# A minibinder against a putative tRNA methyltransferase

The target, a putative tRNA (cytidine(34)-2'-O)-methyltransferase from a Tissierellia bacterium: MHLVLFEPRIPQNTGNISRSCVLTGAKLHLIEPLGFSLAESHLKRSGLDYWPHLLLEVHPSLNDFLSAYVNESIYLVTSKAEKSFWEEQYPEDVFFLFGREDSGVPMSIHERFIDHRIKIPMPGAMNDRSLNLSNSASIVLYEALRQRIGNRER

The starting binder, 93 residues long: SPKDFVRENADAFREASRQLLALAQTPEGAKITRHEREAAEAFLALEERRRRNRRSNGASDEEAEELEEDIAYPGFLLLNSRVFRPLLEAVLQ

Folding the sequences together gives this model.
Amino acid sequence: MHLVLFEPRIPQNTGNISRSCVLTGAKLHLIEPLGFSLAESHLKRSGLDYWPHLLLEVHPSLNDFLSAYVNESIYLVTSKAEKSFWEEQYPEDVFFLFGREDSGVPMSIHERFIDHRIKIPMPGAMNDRSLNLSNSASIVLYEALRQRIGNRER
Amino acid sequence: SPKDFVRENADAFREASRQLLALAQTPEGAKITRHEREAAEAFLALEERRRRNRRSNGASDEEAEELEEDIAYPGFLLLNSRVFRPLLEAVLQ
């Protein structure tokens, strides 16, 4: 499993997601520019003893990422999707792409992935329509993990 | 472990970090990311502090261990760089 953050802005989200990646065995991909410095110790602080086990790759741009992984199954996680994340069957090497915390992904990316978009349904009341990025990442990673474990137990 | 590998090969990491930063000054280095440059800079700064402390015998055991942990993290970031790894391998030969 792979988790991809497009231009992440908030270091605490990346730190929390790094922990989820270690615990699920997912590889973390970060697409520059980031809104923070990785070399600063805050990622270390958020990861405590987890960062030595993190599988990490940092990409100069989205195009560099897409060129390196051209034949992979990539799903854009967005509230604009019609299909819920639990309605899709994921291959073992699936990639989940998340947008910026403040602005998501550019429209051209929505168009590129129009047939491979998934959403996390939020049927509850209230005005804040977006889950925190780290919560969203964990929900989707654990659904993919549930499918992987369920398939092996058959 | 990544921590042990960085510690055991600190001189090689220091040299490879210098080479990465030199490469970043060339057109061939256009693919080096900002975060790769920052990780190399952080490693070199902390490694220089560690070398000074060893020469002066001026750090407590707790300070020395904390510094080793602080050095290991930018070393880990560098280990995950596709540009840094070949440089490191060449230095280790």

The site centres on the target's Trp51, Pro52 and Leu54, which face binder Lys3, Ala72, Tyr73 and Phe76. Nearby lie a target loop carrying Glu32, Ser37, Leu38 and Ala39, a helix bearing Lys44, and a strand running from Leu55 to His59.

Nothing here is measured: the structures are predicted, and every effect on binding is computed from their interfaces. All mutations are in the binder. Each variant is built on and compared with the baseline, the best design so far.

## The polar edges

Q: Were the binder to carry E38K and N80M, how would it fare against the baseline?

A: Likely worse. Binder Glu38 hydrogen-bonds to target Ser37, whereas lysine, which cannot accept a hydrogen bond, only grazes that loop. Met80 rests against target Leu56 as Asn80 does. The lost bond is a plausible cause, though the mutations are not tested separately.

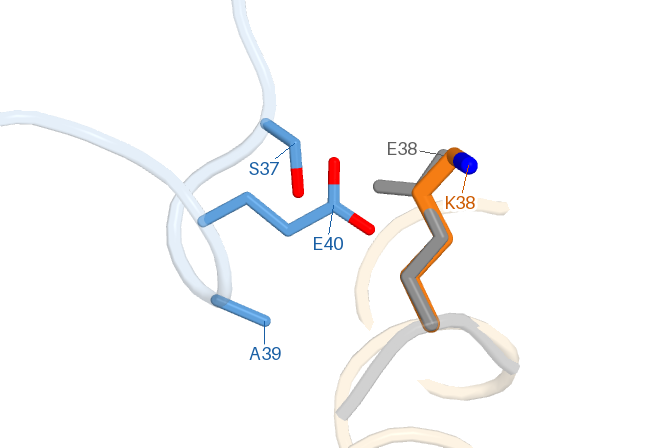
E38K beside target Ser37, Ala39 and Glu40, with the old side chain gray, the new one orange and the target's residues blue. In every panel, a dashed line is a polar contact in that particular model; a bond that most other predictions lack is treated as absent in the text.

Q: A colleague thinks E69P with D70E should weaken binding. Is that so?

A: The prediction agrees. Binder Asp70 forms a salt bridge with target Lys44, and the longer glutamate keeps the charge but not the contact. Pro69 gives up a faint touch on the same lysine and may distort the binder's third helix.

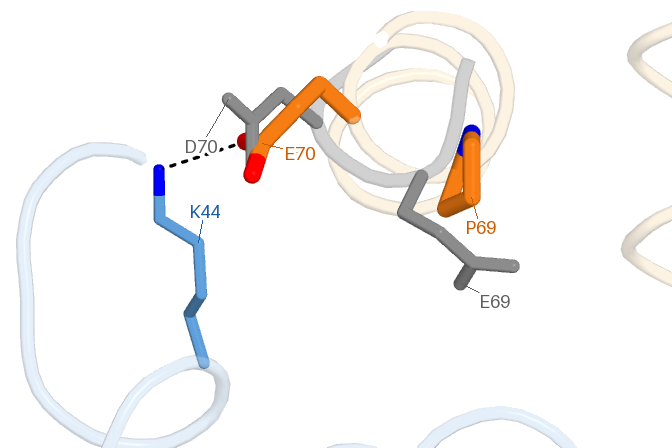
D70E and E69P near target Lys44.

## The tryptophan patch

Q: Does F76A with N80F weaken binding?

A: Yes, greatly, by prediction. Binder Phe76 covers target Trp51 and Leu54, and Asn80 meets target Leu56. The variant has no reliable placement, so its contacts are unknown. Shrinking one side chain while enlarging another a turn away may spoil the fit of the helix.

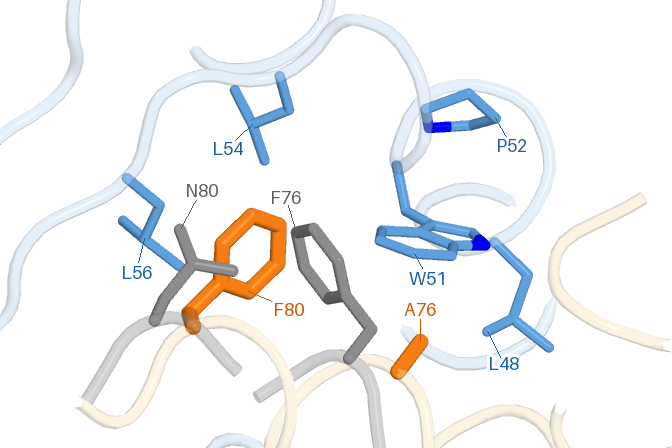
N80F and F76A with target Trp51, Pro52, Leu54 and Leu56.

Q: What affinity change is expected for K3E with Y73L?

A: A decrease. Binder Tyr73 hydrogen-bonds to the backbone of target Leu38 and lies against Ala39, Leu43, Lys44 and Trp51; leucine reaches only Trp51. Binder Lys3 leans on target Trp51 and Pro52, while glutamate just brushes Pro52. Losing the ring's broad coverage seems the likelier cause.

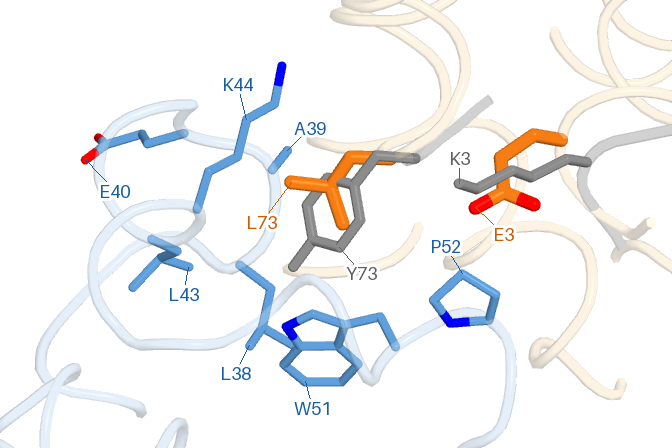
Y73L and K3E with target Leu38, Leu43, Lys44, Trp51 and Pro52.

Q: Does a variant with Y73Q, F76S, L77D and N80P gain or lose affinity?

A: It is predicted to lose a great deal, and its position on the target becomes uncertain. The original residues cover target Leu38, Ala39, Trp51, Leu54 and Leu56. Polar replacements should suit that greasy surface poorly, and proline may disrupt the helix.

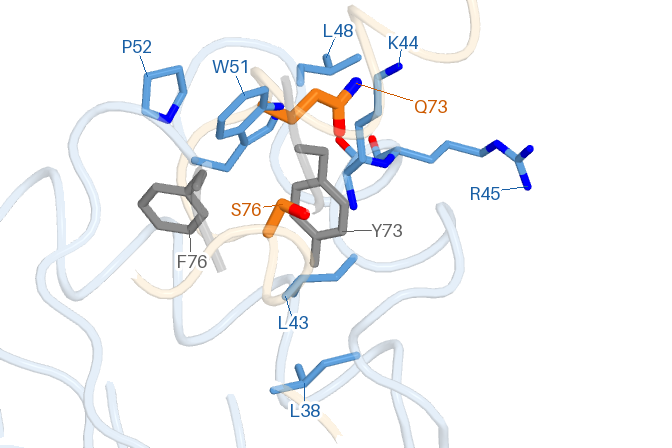
Y73Q and F76S, laid onto the baseline's pose, with target Leu38, Leu43, Trp51 and Pro52.

Q: Briefly, what do T33Y, A39N, A72F and F76Y do to binding?

A: They severely impair it in the model, which finds no dependable arrangement. In the baseline, binder Thr33 sits against target Glu32 and Pro60, Ala39 skims target Ala39, and Ala72 and Phe76 touch target Trp51. Every replacement is larger, so crowding is a reasonable guess.

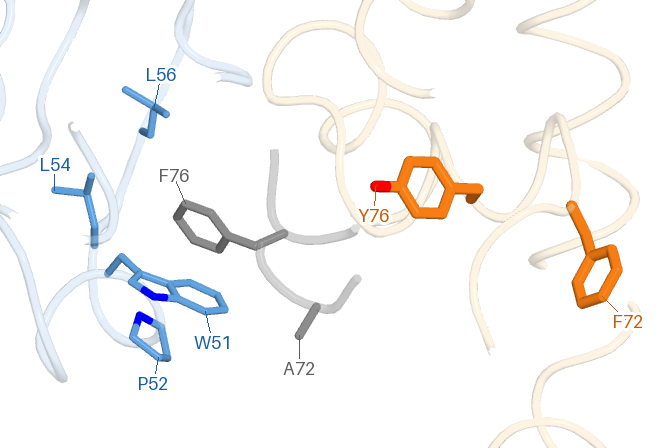
F76Y and A72F, laid onto the baseline's pose, with target Trp51, Pro52, Leu54 and Leu56.

Q: How would a binder carrying R34Y, E38D, E69I and F76Y compare with the baseline?

A: Likely worse. Binder Asp38 keeps the bond to target Ser37, Tyr34 makes a backbone hydrogen bond with target Glu32, and Ile69 finds target Leu48. But Tyr76 trades target Leu54 for Pro52, and binder Lys3 and Ala72 come off Trp51. Looser packing around the tryptophan may outweigh the gains.

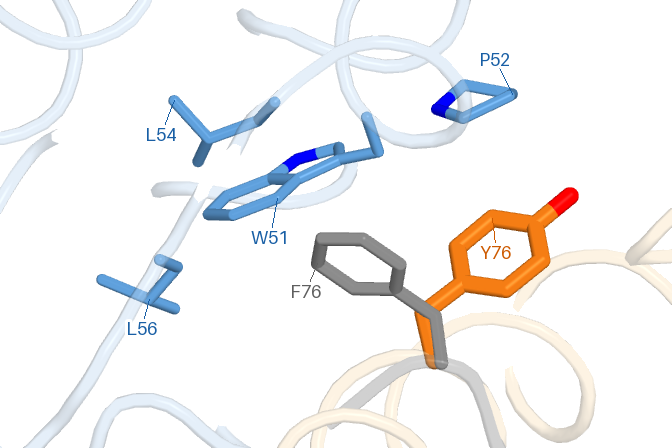
F76Y with target Trp51, Pro52, Leu54 and Leu56.

## The loop and strand flanking the patch

Q: Is it true that K3I, E38S, L77F and R82E together bind more poorly?

A: Far more poorly, the prediction says, with no trustworthy pose. The mutations replace binder residues that touch target Trp51 and Pro52 (Lys3), bond to Ser37 (Glu38), rest on Leu38 and Ala39 (Leu77), and pair with Glu57 (Arg82). Any of them could contribute.

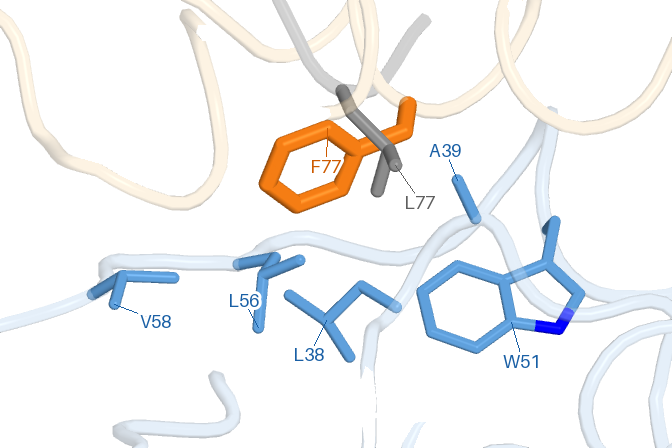
L77F with target Leu38, Ala39, Trp51, Leu56 and Val58.

Q: Does H35K with R82H weaken binding?

A: Yes, the predicted loss is large, and the binder's placement is in doubt. Binder His35 makes a backbone hydrogen bond with target Glu32 and touches Leu38; a long lysine may fit badly there. Histidine, short and mostly uncharged, is unlikely to reproduce binder Arg82's salt bridge with target Glu57.

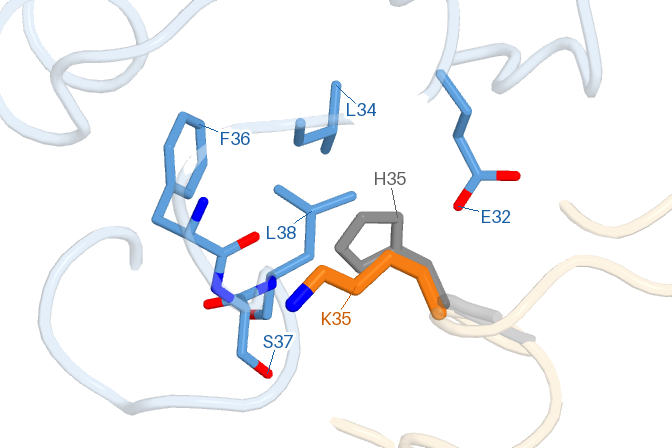
H35K, laid onto the baseline's pose, with target Glu32, Ser37 and Leu38.

Q: What should we expect of affinity with R34K, A39V, D70K and R82E?

A: A predicted decrease. Binder Lys70 loses the salt bridge to target Lys44, and Glu82 puts a negative charge beside target Glu57, so charge reversal probably hurts. Binder Lys3 also leaves target Trp51, and Leu77 leaves target Ala39. Binder Lys34 makes a backbone bond with target Glu32, while Val39 still only skims the surface.

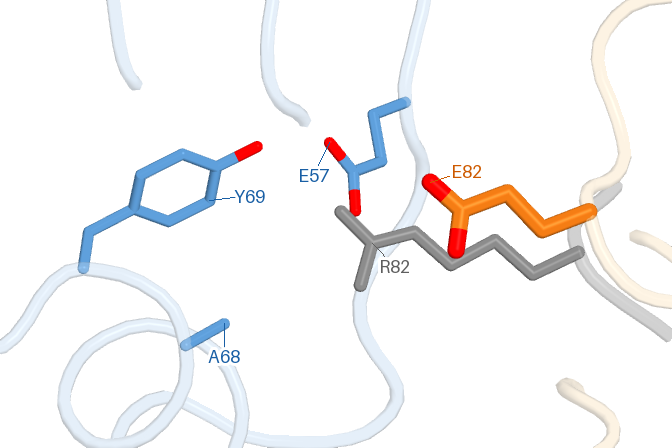
R82E with target Glu57, Ala68 and Tyr69.

Q: Is affinity gained or lost with E38F and F76I?

A: Much is lost, by prediction, and no pose is convincing. Phenylalanine cannot make binder Glu38's hydrogen bond to target Ser37, and isoleucine alters the cover over target Trp51 and Leu54. This pair cannot tell us whether position 76 needs a ring.

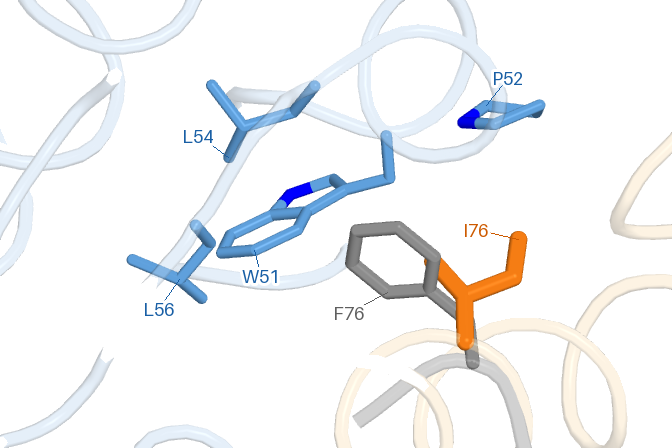
F76I with target Trp51, Pro52, Leu54 and Leu56.

Q: How do H35S and P74L affect binding?

A: Favorably, in the model. Binder Ser35 gives up histidine's contact with target Leu38, but keeps the backbone bond to Glu32 and adds side-chain hydrogen bonding to it. Binder Pro74 has no steady contact, whereas Leu74 takes over target Ala39 from Tyr73 and Leu77, and may steady the helix.

Binder Thr33 also reaches target Val58, Arg34 makes a backbone bond with Glu32, and Phe76 meets Leu56. Either mutation could be responsible, and both enter the baseline.

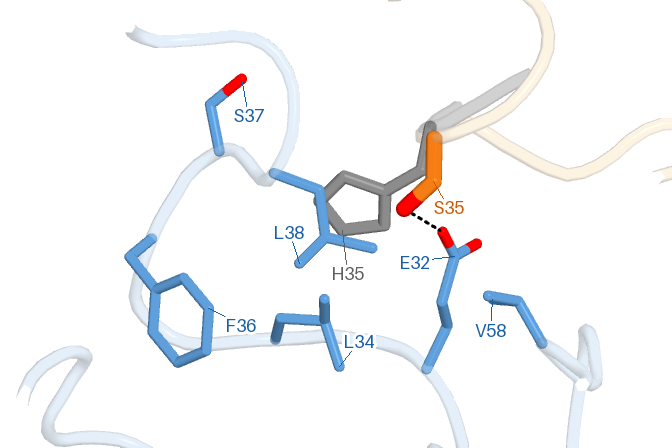
H35S with target Glu32, Ser37, Leu38 and Val58.

## The third helix and its partners

Q: Suppose the binder now carries A16V and Y73F. How does it fare?

A: Likely on par with the baseline, which stays as it is. Binder position 16 makes no steady contact either way. Phe73 loses the hydrogen bond to the backbone of target Leu38 but still lies against Leu48 and Trp51. This suggests the ring matters more than its hydroxyl.

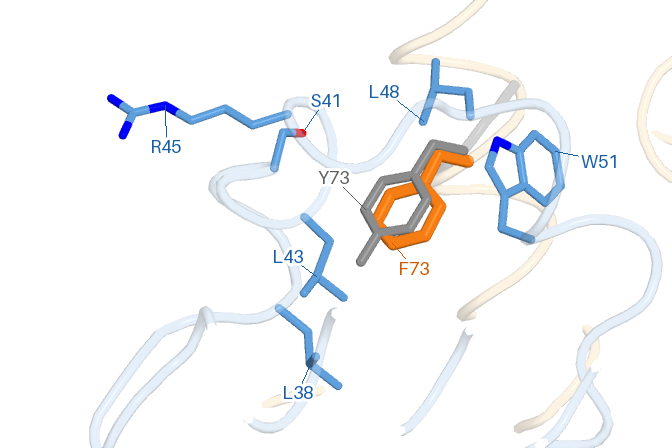
Y73F with target Leu38, Leu48 and Trp51.

Q: My colleague expects A39L with N80Q to bind more poorly. Do you agree?

A: No, it is predicted to bind more strongly. Binder Leu39 packs against target Leu38 and Ala39, which alanine scarcely reaches. In this baseline, binder Asn80 hydrogen-bonds to the backbone of target Leu56; the longer Gln80 bonds to Leu54's backbone as well and touches Leu55. An amide suits an exposed strand edge because it can both donate and accept.

These gains apparently outweigh binder Leu77 leaving target Leu38 and Arg82 nearing target Lys27, while binder Phe76 shifts from Leu56 to Pro52. Both mutations are carried forward.

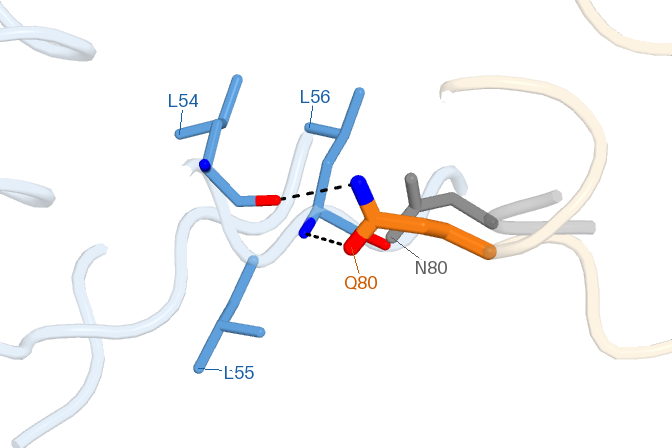
N80Q with target Leu54, Leu55 and Leu56.

Q: Is binding weakened by R34Y with Q80V?

A: Yes, sharply, in the prediction. Binder Tyr34 keeps the backbone bond with target Glu32. Val80 still touches target Leu56 but cannot hydrogen-bond to the strand, which probably explains much of the drop. Binder Pro2 and Thr33 also slip off target Pro52 and Val58, though Leu77 regains Leu38.

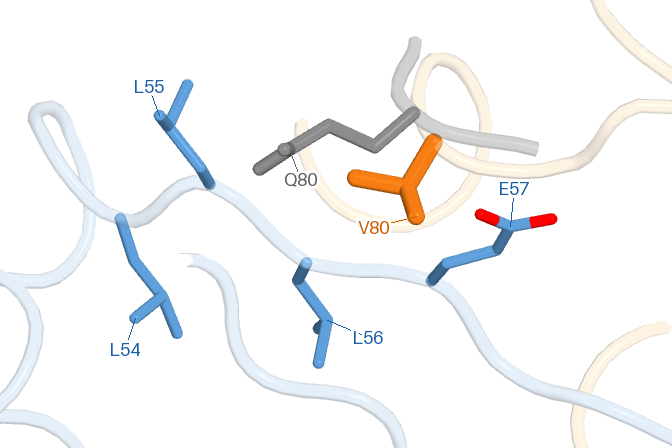
Q80V with target Leu54, Leu55, Leu56 and Glu57.

## Around target Pro52

Q: What is the expected affinity change for K3E with F76V?

A: None to speak of, so the baseline stands. Binder Val76 keeps target Pro52 but loses Trp51 and Leu54, and Ala72 also leaves Trp51. Binder Glu3 touches Pro52, where this baseline's Lys3 has no steady contact. The contacts do not clearly explain why so much lost packing is tolerated.

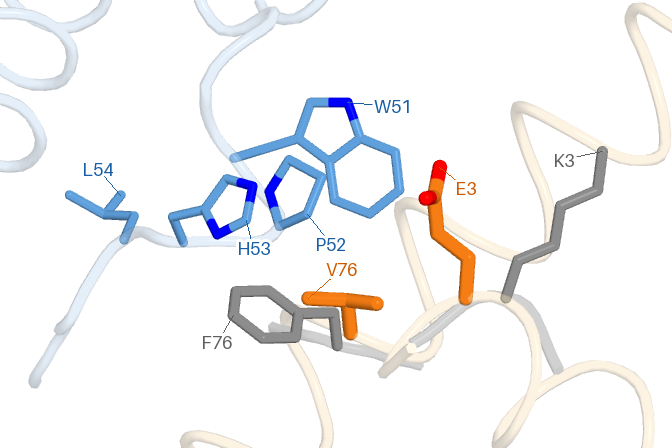
F76V and K3E with target Trp51, Pro52, His53 and Leu54.

Q: Does the variant with P2R, L44I, R49K and F76V gain or lose affinity?

A: It gains predicted affinity. Binder Pro2 merely rests on target Pro52, whereas Arg2 hydrogen-bonds to the backbone of Pro52 and Leu54 and lies against His53. Arginine is a long hydrogen-bond donor, well suited to exposed carbonyls.

Binder Val76 touches only target Trp51, which Ala72 leaves, and positions 44 and 49 make no steady contact before or after. Arg2 is the likeliest contributor, although no variant isolates it. All four mutations are kept.

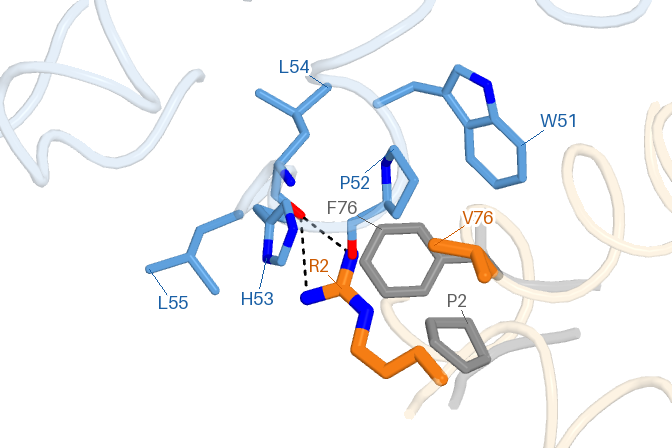
P2R and F76V with target Trp51, Pro52, His53 and Leu54.

## The whole interface

The best design carries P2R, H35S, A39L, L44I, R49K, P74L, F76V and N80Q. Its interface is confidently modelled, and it is predicted to bind far better than the starting binder.

Its sequence: SRKDFVRENADAFREASRQLLALAQTPEGAKITRSERELAEAFIALEEKRRRNRRSNGASDEEAEELEEDIAYLGVLLLQSRVFRPLLEAVLQ

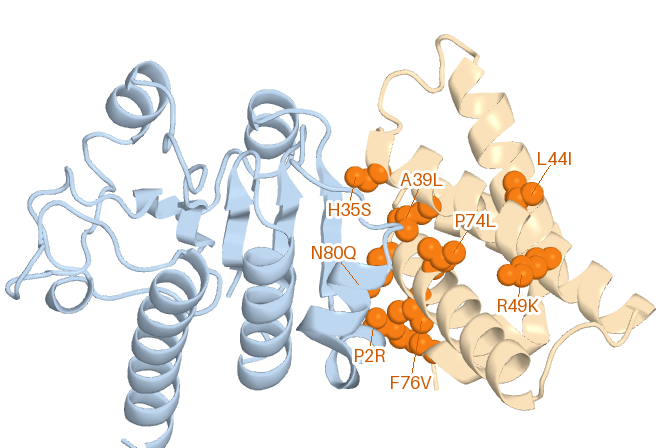
The final complex, with the target pale blue, the binder pale orange and the side chains that differ from the start as orange spheres.

So what does this target want? The predictions favor a nonpolar centre bordered by hydrogen bonds, with the caution that mutations are always judged in groups. Against target Trp51, they favor an aromatic ring at binder position 73 and a hydrophobic residue at 76, where valine suffices in the later designs. Leucines at binder positions 39 and 74 suit the target's Leu38–Ala39 patch.

At the edges, they favor binder Gln80 and Arg2 along the target backbone from Pro52 to Leu56, and a small hydroxyl at 35 beside target Glu32. They also favor keeping binder Glu38 by target Ser37 and Arg82 opposite target Glu57.

The predictions count against reversing the charges at binder positions 38, 70 and 82, putting a nonpolar residue at 80, and making the third helix's hydrophobic face polar. Added bulk at 33, 72 or 77 is also suspect, though it appears only among several simultaneous mutations.